The starting design is a nanobody that sits against the β-strands of its target, a VOC domain-containing protein from a Marinimicrobia bacterium. All the structures and binding effects described here are computed predictions, and none has been measured in an experiment.

Target: MKAPFRKSNHAAVLARDLTAARDFYETVMELELLDSSDEQLVFKTGDSFFYVVHDPDRTGTVLEFSVNDLDAAKDRLLNKGCRIIKWEGKGKDCYLQDPFGMIFNLWEENTEK

Starting nanobody: QVQLQESGGGLVQPGGSLRLSCAASGSNFRNLVMGWYRQDPGKGRELVALISSDGSTIYAGSVKGRFTISRDNAKNTVYLEMSSLKPEDTAVYYCNARFYRFGKDNPDFWGQGTQVTVSS

This is the structural model for those sequences.
């Protein structure tokens, strides 16, 4: 493959209750809050960003990789034992699970940019 | 894509007040984290105040209690009310907007700056 998967400096936790999550991460773990909305919380964690994303149906951690061609990467991953967790299409949430249990979001990043 | 235009800078006596405004155009304003930074010549920009998309605020220690950041989502505008101004507040003040989204770069956007001068 000439277009490798690249690990982003984002990670997320999915949570149903952002108010409770804010209390935990900001007050108990003392993470630096950068943004808060009805849809997400954002914390600065060193040179990376830690998100808490509202999800009414799911919890858990989501890592992230970027690729040059989302559809090609999807097909390759499915053929090698990944499964779709959530797939809303380019520019939206595209979550897979690898054969070892890692859940990750996949983004198409244009390197010509 | 977000474009920012500052206004309200000027010359003021120590102890005086100014109100800076930053009008935003383009992307969905209510989802942006807005901020004010200031810069002395030959130095980097330093944070003055931030206001999150839900209205929560953060201030630099040197301005806490004297400056107030606010936003009006209907007018796509962020404000900095500056009171009890001191000569050390003299700087170019820049408006900043940043969009945070899981799965995307976190680009920031800058205005051209507005000069605030505090002198007797």
């Amino acid at each position: 493959m000439k277009a490798p998967f690249r690990k982003s400096n984002h990670a997320a936790v999915l949570a149903r209750d952002l108010t409770a999550a804010r209390d935990f991460y900001e007050t108990v773990m003392e993470l630096e809050l950068l943004d808060s909305s009805d849809e997400q919380l954002v914390f600065k964690t060193g040179d990376s960003f830690f998100y808490v994303v509202h999800d009414p149906d799911r919890t858990g951690t989501v890592l992230e990789f970027s690729v040059n061609d989302l559809d090609a990467a999807k097909d390759r991953l499915l053929n090698k034992g990944c499964r779709i967790i959530k797939w809303e299409g380019k520019g939206k949430d595209c979550y897979l699970q690898d054969p070892f249990g890692m859940i990750f979001n996949l983004w198409e990043e244009n390197t010509e940019k | 894509q977000v474009q920012l235009q500052e206004s309200g800078g000027g010359l003021v006596q120590p102890g005086g007040s100014l109100r800076l405004s930053c009008a935003a155009s383009g992307s969905n304003f209510r989802n942006l984290v807005m901020g004010w930074y200031r810069q002395d010549p030959g130095k980097g920009r330093e944070l003055v105040a931030l206001i999150s998309s839900d209205g929560s605020t953060i201030y630099a220690g040197s301005v806490k209690g004297r400056f107030t950041i606010s936003r009006d989502n209907a007018k796509n505008t962020v404000y900095l009310e500056m009171s009890s101004l001191k000569p050390e507040d003299t700087a170019v003040y820049y408006c900043n907007a940043r969009f945070y989204r899981f799965g995307k770069d976190n680009p920031d956007f800058w205005g051209q700056g507005t000069q605030v001068t505090v002198s007797s």

Residues are numbered sequentially along each chain, without an antibody numbering scheme. The nanobody touches two patches. At one, its V33 in CDR1 and S52, S53 and D54 in CDR2 gather around target D35 and S36. At the other, CDR3 lays Y100 against target L34, V42 and F49, and tucks F102 into a pocket lined by target H10, A11, A12, Y51, V62, E64, Y95 and N105. Binder R101, G103 and N106 add hydrogen bonds nearby.

The first mutant combines S53→T, I58→K and D105→P, and it ranks higher than the start. T53 keeps serine's hydrogen bonds to target D35 and S36 and, with its extra methyl group, also packs against D35. K58 only grazes target E32 and L33. Binder D105 sat near another negative charge, target E109, whereas proline is neutral and rests on target W107. Better packing and less repulsion may both contribute. All three swaps are carried forward as the running best.

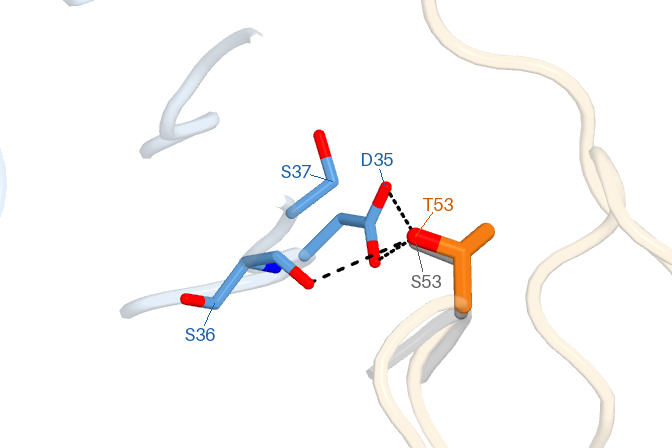
S53→T beside target D35, S36 and S37, with the old side chain in gray, the new one in orange and target residues in blue. Here and below, any dashes link polar atoms that lie close in one sampled model; some don't hold up in repeat predictions, and the text doesn't count them.

With S52→G, T53→E and N106→S, the design ranks far lower than the running best. It has no reliable predicted placement, so only the old contacts offer clues. Binder S52 and T53 both touch target D35, and a glutamate there would put acid beside acid. Serine at 106 may also be too short to keep asparagine's hydrogen bonds to target H10 and Y51.

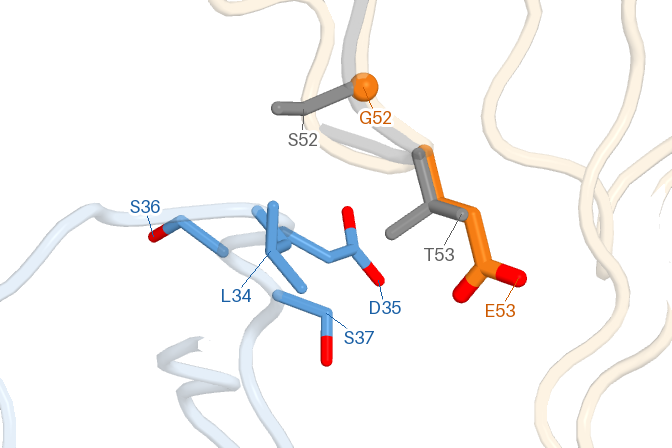
T53→E and S52→G, laid onto the earlier design's pose, near target L34, D35, S36 and S37.

Pairing R98→V with K104→G leaves the ranking about the same. Binder position 98 makes no lasting contact either way. K104's hydrogen bond to the backbone of target G91 gives way to bonds from the G104 backbone to target H10 and E64, and binder R101 gains a backbone bond to target Y51. The exchange brings no clear benefit, and the running best stays as it is.

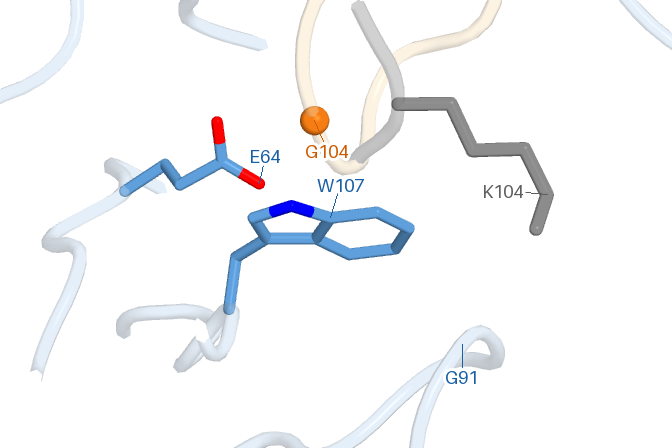
K104→G with target E64, G91 and W107.

Next come S52→D, K58→G and F102→Y, and the modelled interaction gets much weaker. No dependable pose emerges. Aspartate at 52 would bring a negative charge up to target D35, while tyrosine would add a hydroxyl to a pocket that already closely surrounds binder F102. Either seems a likelier problem than losing the faint contact of K58, though the swaps are not separated.

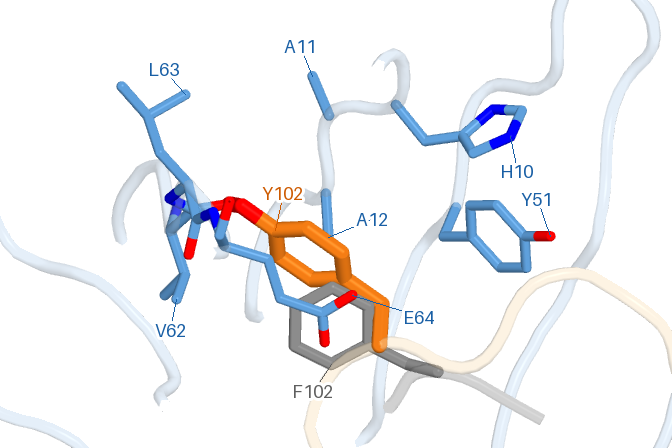
F102→Y among target H10, A11, A12, Y51, V62, L63 and E64.

A mutant carrying D54→T, F102→Y and P105→R ranks far worse. Its position on the target is uncertain, but the swaps put at risk D54's hydrogen bonding to target S36, the fit of the pocket, and proline's contact with target W107. Tyrosine at 102 is common to this mutant and the previous one, which casts suspicion on the hydroxyl without proving it responsible.

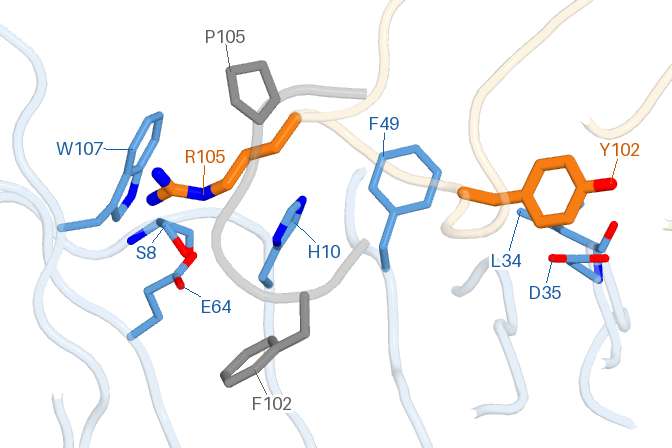
F102→Y and P105→R, laid onto the earlier design's pose, with target residues including H10, F49, E64 and W107.

R98→V and K104→G return, now with D108→E, and this mutant ranks better. The G104 backbone again bonds to target H10 and E64. The backbones of binder R101 and F102 now reach target H10 too, and R101 bonds to target Y51, while binder G103 gives up its bond to target E64.

Since the pair alone made little difference, D108→E appears to tip the balance. Neither acid at 108 holds a contact with the target, so any effect is presumably indirect, perhaps through the shape of the loop. These three swaps join the running best.

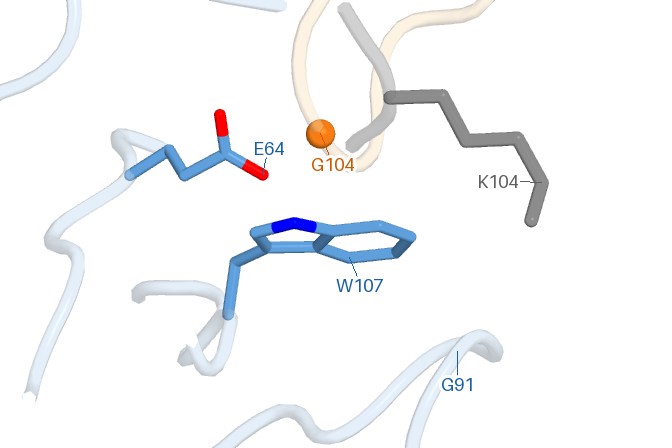
K104→G in this mutant, alongside target E64, G91 and W107.

The combination D54→G, G103→P and G104→K ranks far lower. D54 only brushes the target in the running best, as does its replacement. P103 leans on target W107, while K104 lies against target S8 and H10 and makes backbone bonds to E64 and W107. Binder N106 loses its bond to target H10. Replacing both glycines may restrict a turn that relies on their flexibility.

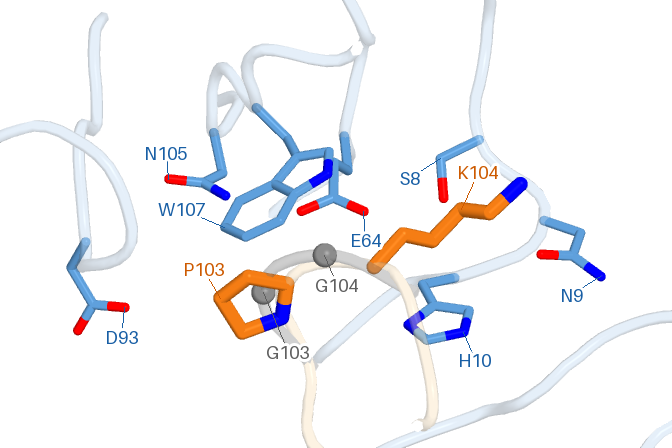
G104→K and G103→P near target S8, H10, E64 and W107.

Under T53→I, D54→G and F102→L, the modelled interaction becomes far weaker. Isoleucine has no hydroxyl, so threonine's side-chain hydrogen bonds to target D35 and S36 disappear. Leucine still enters the pocket but no longer reaches target Y51, V62, E64 or N105, suggesting that it underfills the space. The bonds from binder K58 to the target L33 backbone and from binder N106 to target H10 also go.

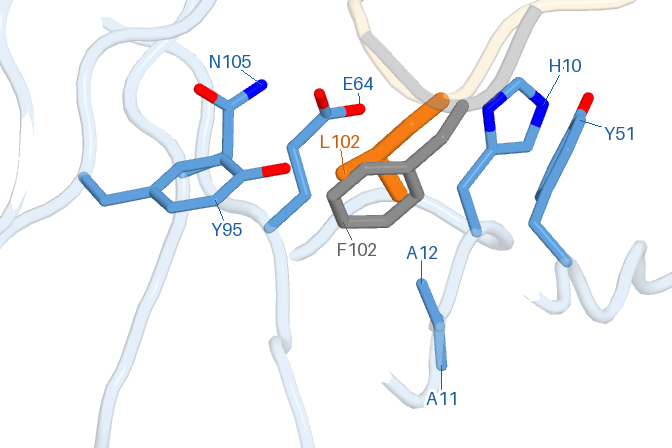
F102→L among target H10, A11, A12, Y51, E64, Y95 and N105.

G104→P together with N106→Y ranks lower. Proline, which has no backbone NH to donate, touches target W107 but loses glycine's bonds to target H10 and E64. Y106 finds no stable partner in place of target H10 and Y51. Binder G103 takes over the glycine's bonds and Y100 gains contact with target Y51, but this apparently does not compensate, as binder R101 and F102 also lose their bonds to target H10.

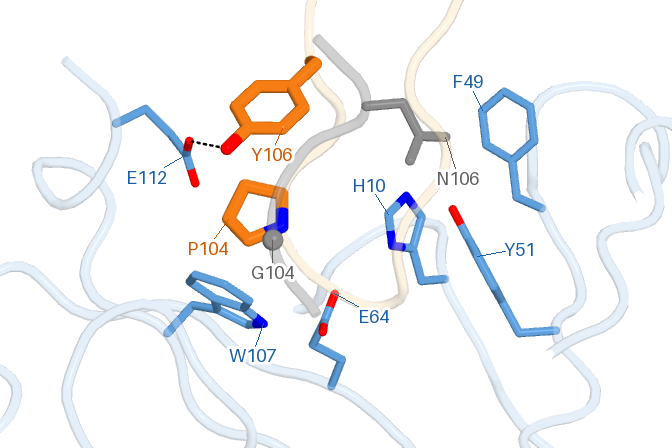
G104→P and N106→Y near target H10, F49, Y51, E64 and W107.

Swapping T53→P and P105→W gives a much worse ranking. The prediction settles on no trustworthy arrangement. Proline at 53 would remove both the hydroxyl and the backbone NH available for bonding around target D35, and tryptophan at 105 may be too bulky for the spot beside target W107.

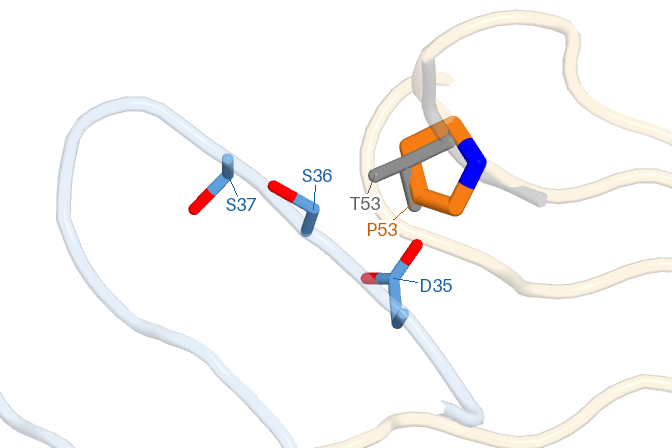
T53→P, laid onto the earlier design's pose, beside target D35, S36 and S37.

The mutant with T53→V, G103→Y and G104→N ranks far below the running best. Valine has threonine's shape and lies against target D35 and S37, but cannot make its side-chain hydrogen bonds. Y103 reaches target G91, K92 and W107, and N104 bonds to target N9, E64 and W107. Meanwhile the nanobody shifts, losing the bonds from K58 to target L33 and from N106 to target H10. The new contacts seem to come at the expense of the old fit.

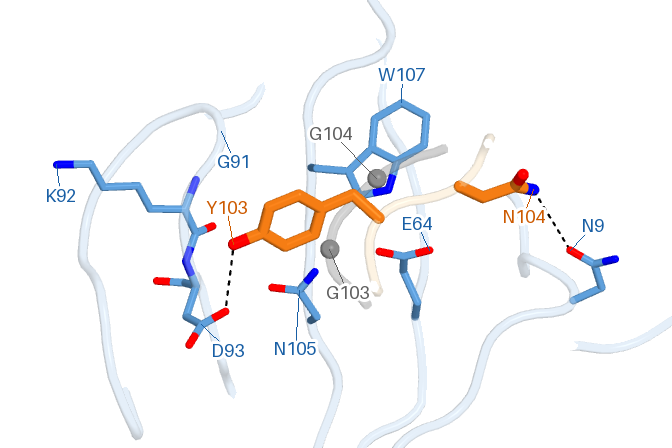
G103→Y and G104→N near target N9, E64, G91, K92 and W107.

With D54→L, F102→P and G103→K, the modelled interaction weakens sharply. There is no convincing pose from which to read new contacts. Binder D54 and G103 touch the target only lightly, so the most obvious loss is the F102 ring, whose pocket proline could hardly fill. Both CDR3 swaps could also reshape the turn.

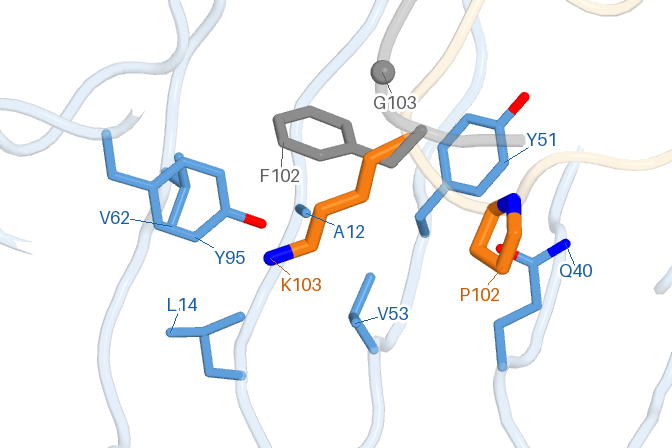
F102→P and G103→K, laid onto the earlier design's pose, near target A12, Y51, V62 and Y95.

Another mutant brings together D54→F, F102→L and G104→P, and it ranks much lower. F54 spreads over target S36, S37 and D38, and P104 meets target S8, H10, E64 and W107. However, L102 again misses target Y51, V62 and E64, binder P105 comes off target W107, and binder N106 loses its bond to target H10. Extra packing at the edges apparently cannot offset these losses.

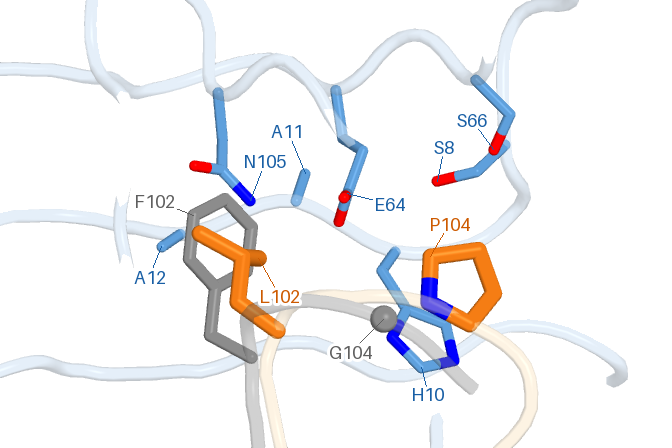
F102→L and G104→P near target S8, H10, A11, A12, E64 and N105.

After L32→Y, P105→R and N106→P, the design ranks about level with the running best. Binder position 32 has no steady contact before or after. R105 abandons target W107, and P106 trades hydrogen bonds to target H10 and Y51 for nonpolar contact with target F49. The backbones of binder R101, F102 and G104 also lose their bonds to target H10. The contacts do not explain why this costs so little. The swaps are not kept.

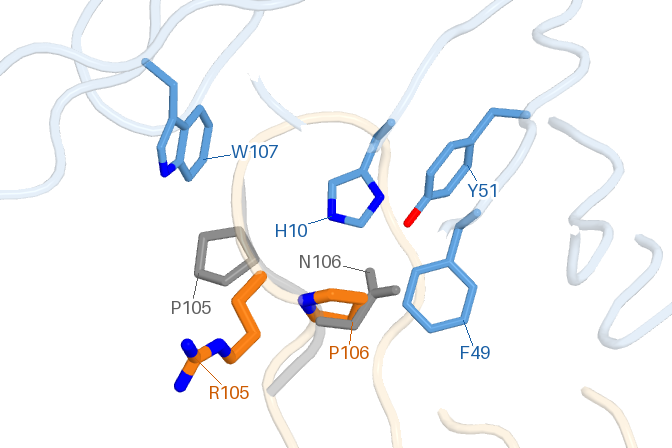
N106→P and P105→R with target H10, F49, Y51 and W107.

D54→Y, R101→T and F102→R make the modelled interaction far weaker. Y54 adds hydrogen bonds to target D38, and T101 preserves the backbone bonds to target H10 and Y51. R102 forms a salt bridge with target D93 and a hydrogen bond with target Q40, but gives up most of phenylalanine's packing, and binder N106 loses its bond to target H10. A charged side chain is probably a poor substitute for the ring in this largely nonpolar pocket.

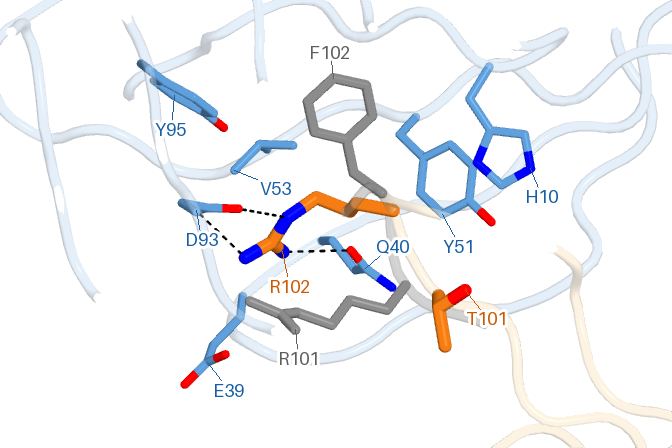
F102→R and R101→T near target H10, Q40, Y51, V53 and D93.

A design with T53→Y, F102→V and G103→M ranks far worse. Y53 lets go of target D35 and S36, and the small V102 packs only against target Y51. M103 stretches across target G91, K92, D93, N105 and W107, and salt bridges appear from binder R30 to target D38 and E39 and from binder K58 to target E32. Those gains seem unable to replace what is lost at both patches.

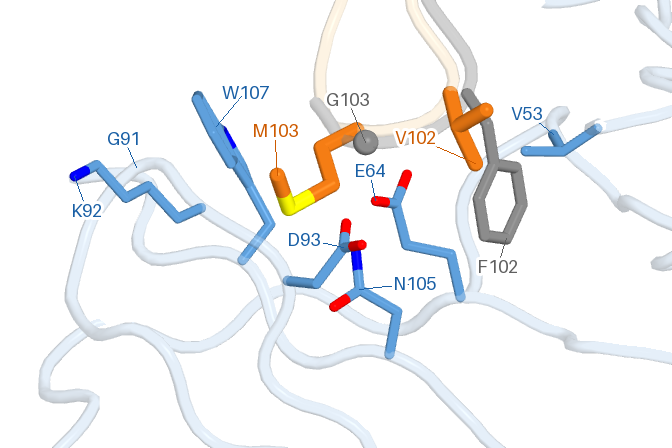
F102→V and G103→M near target G91, K92, D93, N105 and W107.

For V33→Y, G103→R and G104→L, the ranking is much lower. Y33 touches target D35 as valine did. R103 pairs with target D93, and L104 settles against target S8 and H10 but lacks glycine's backbone bond to H10. At the other patch, binder D54 ends up near the like charge of target D35, and K58 loses its bond to target L33. With T53 and F102 unchanged, filling in the glycines is a plausible cause, although the larger residue at 33 could contribute.

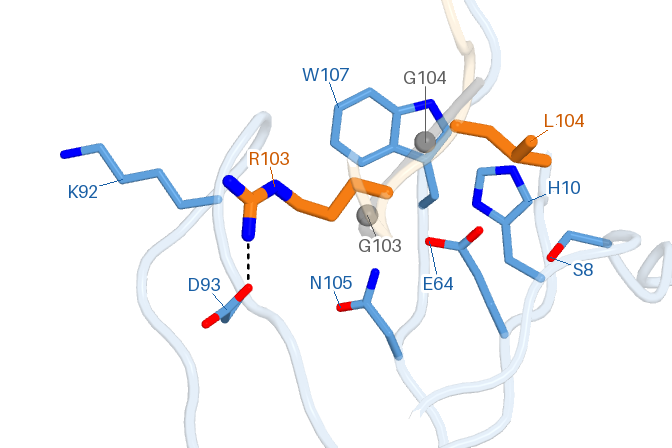
G104→L and G103→R near target S8, H10, K92, D93 and W107.

The set T53→S, F99→R and G104→K ranks worse. Serine keeps the hydrogen bonds to target D35 but loses the packing there and the bond to target S36. Binder position 99 engages nothing consistently in either form. K104 rests on target W107 without glycine's backbone bonds, and binder R101, F102 and N106 all lose their bonds to target H10. Two of these swaps restore starting residues, which supports T53 and G104 without isolating either.

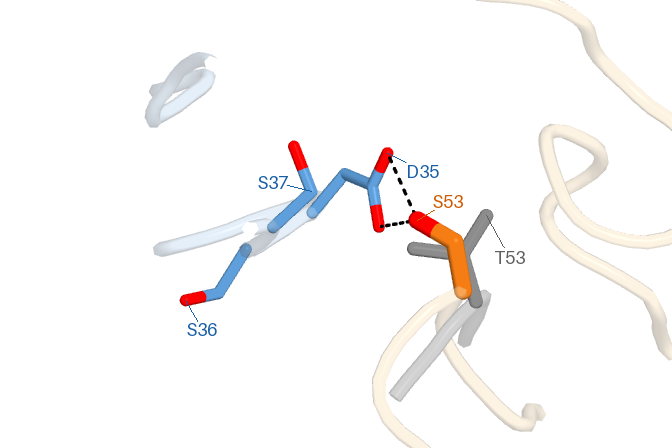
T53→S beside target D35, S36 and S37.

With D54→Q and P107→E, the modelled interaction gets stronger. Q54 only skims target D35, S36 and S37, and binder position 107 has no persistent contact before or after. Elsewhere, binder Y100 gains packing against target Y51. Removing a negative charge near target D35 may help, as may freeing CDR3 from a proline, but the contacts do not settle which matters. Both swaps enter the running best.

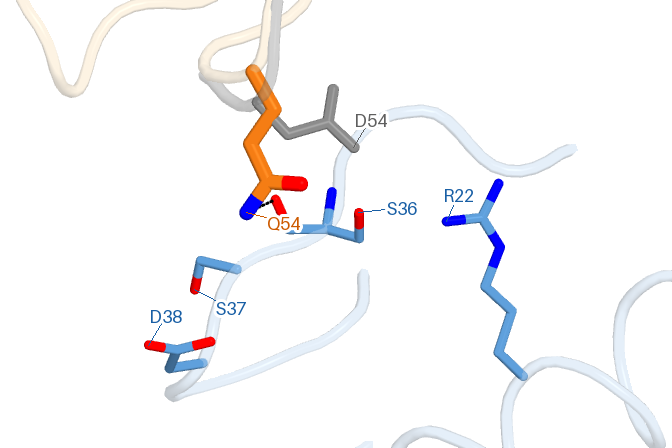
D54→Q with target R22, S36, S37 and D38.

That mutant is the best design overall. It carries S53→T, D54→Q, I58→K, R98→V, K104→G, D105→P, P107→E and D108→E, ranks far higher than the start, and has a confidently predicted interface.

Final nanobody: QVQLQESGGGLVQPGGSLRLSCAASGSNFRNLVMGWYRQDPGKGRELVALISTQGSTKYAGSVKGRFTISRDNAKNTVYLEMSSLKPEDTAVYYCNAVFYRFGGPNEEFWGQGTQVTVSS

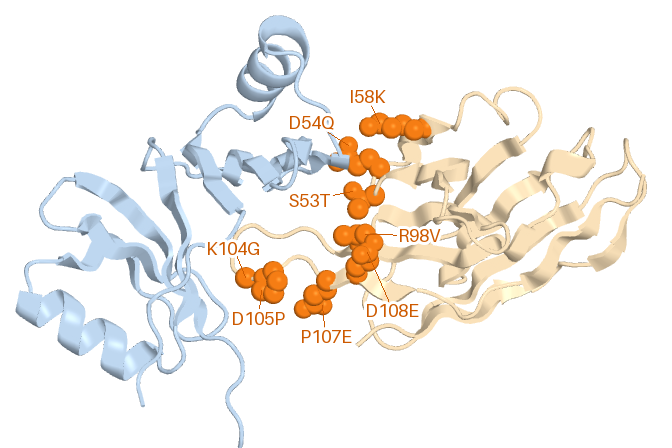
The whole final complex, with the target in pale blue, the binder in pale orange and side chains that differ from the start as orange spheres.

Against this target, the predictions favor a binder that holds both patches. In CDR3, that means phenylalanine at 102 to fill the pocket and the aromatic Y100, which is never varied, across target L34, V42, F49 and Y51. They favor glycines at 103 and 104, in a turn whose backbone bonds to target H10, Y51 and E64. Binder P105 against target W107 and N106 bonded to target H10 and Y51 complete this patch, though one mutant replaces both at little cost.

In CDR2, the predictions favor a small hydroxyl-bearing residue at 53, preferably threonine, which both bonds to and packs against target D35 alongside binder V33. The best design also has a neutral glutamine at 54 and a lysine at 58 that pairs with target E32 and bonds to the backbone of target L33.

The things to avoid are inferred from combined swaps: replacing F102, putting bulky or rigid residues into the glycine turn, removing the hydroxyl at 53, and adding acids beside target D35. In these predictions, extra packing and new salt bridges elsewhere do not rescue a design that gives up the pocket fit or the hydrogen bonds to target D35.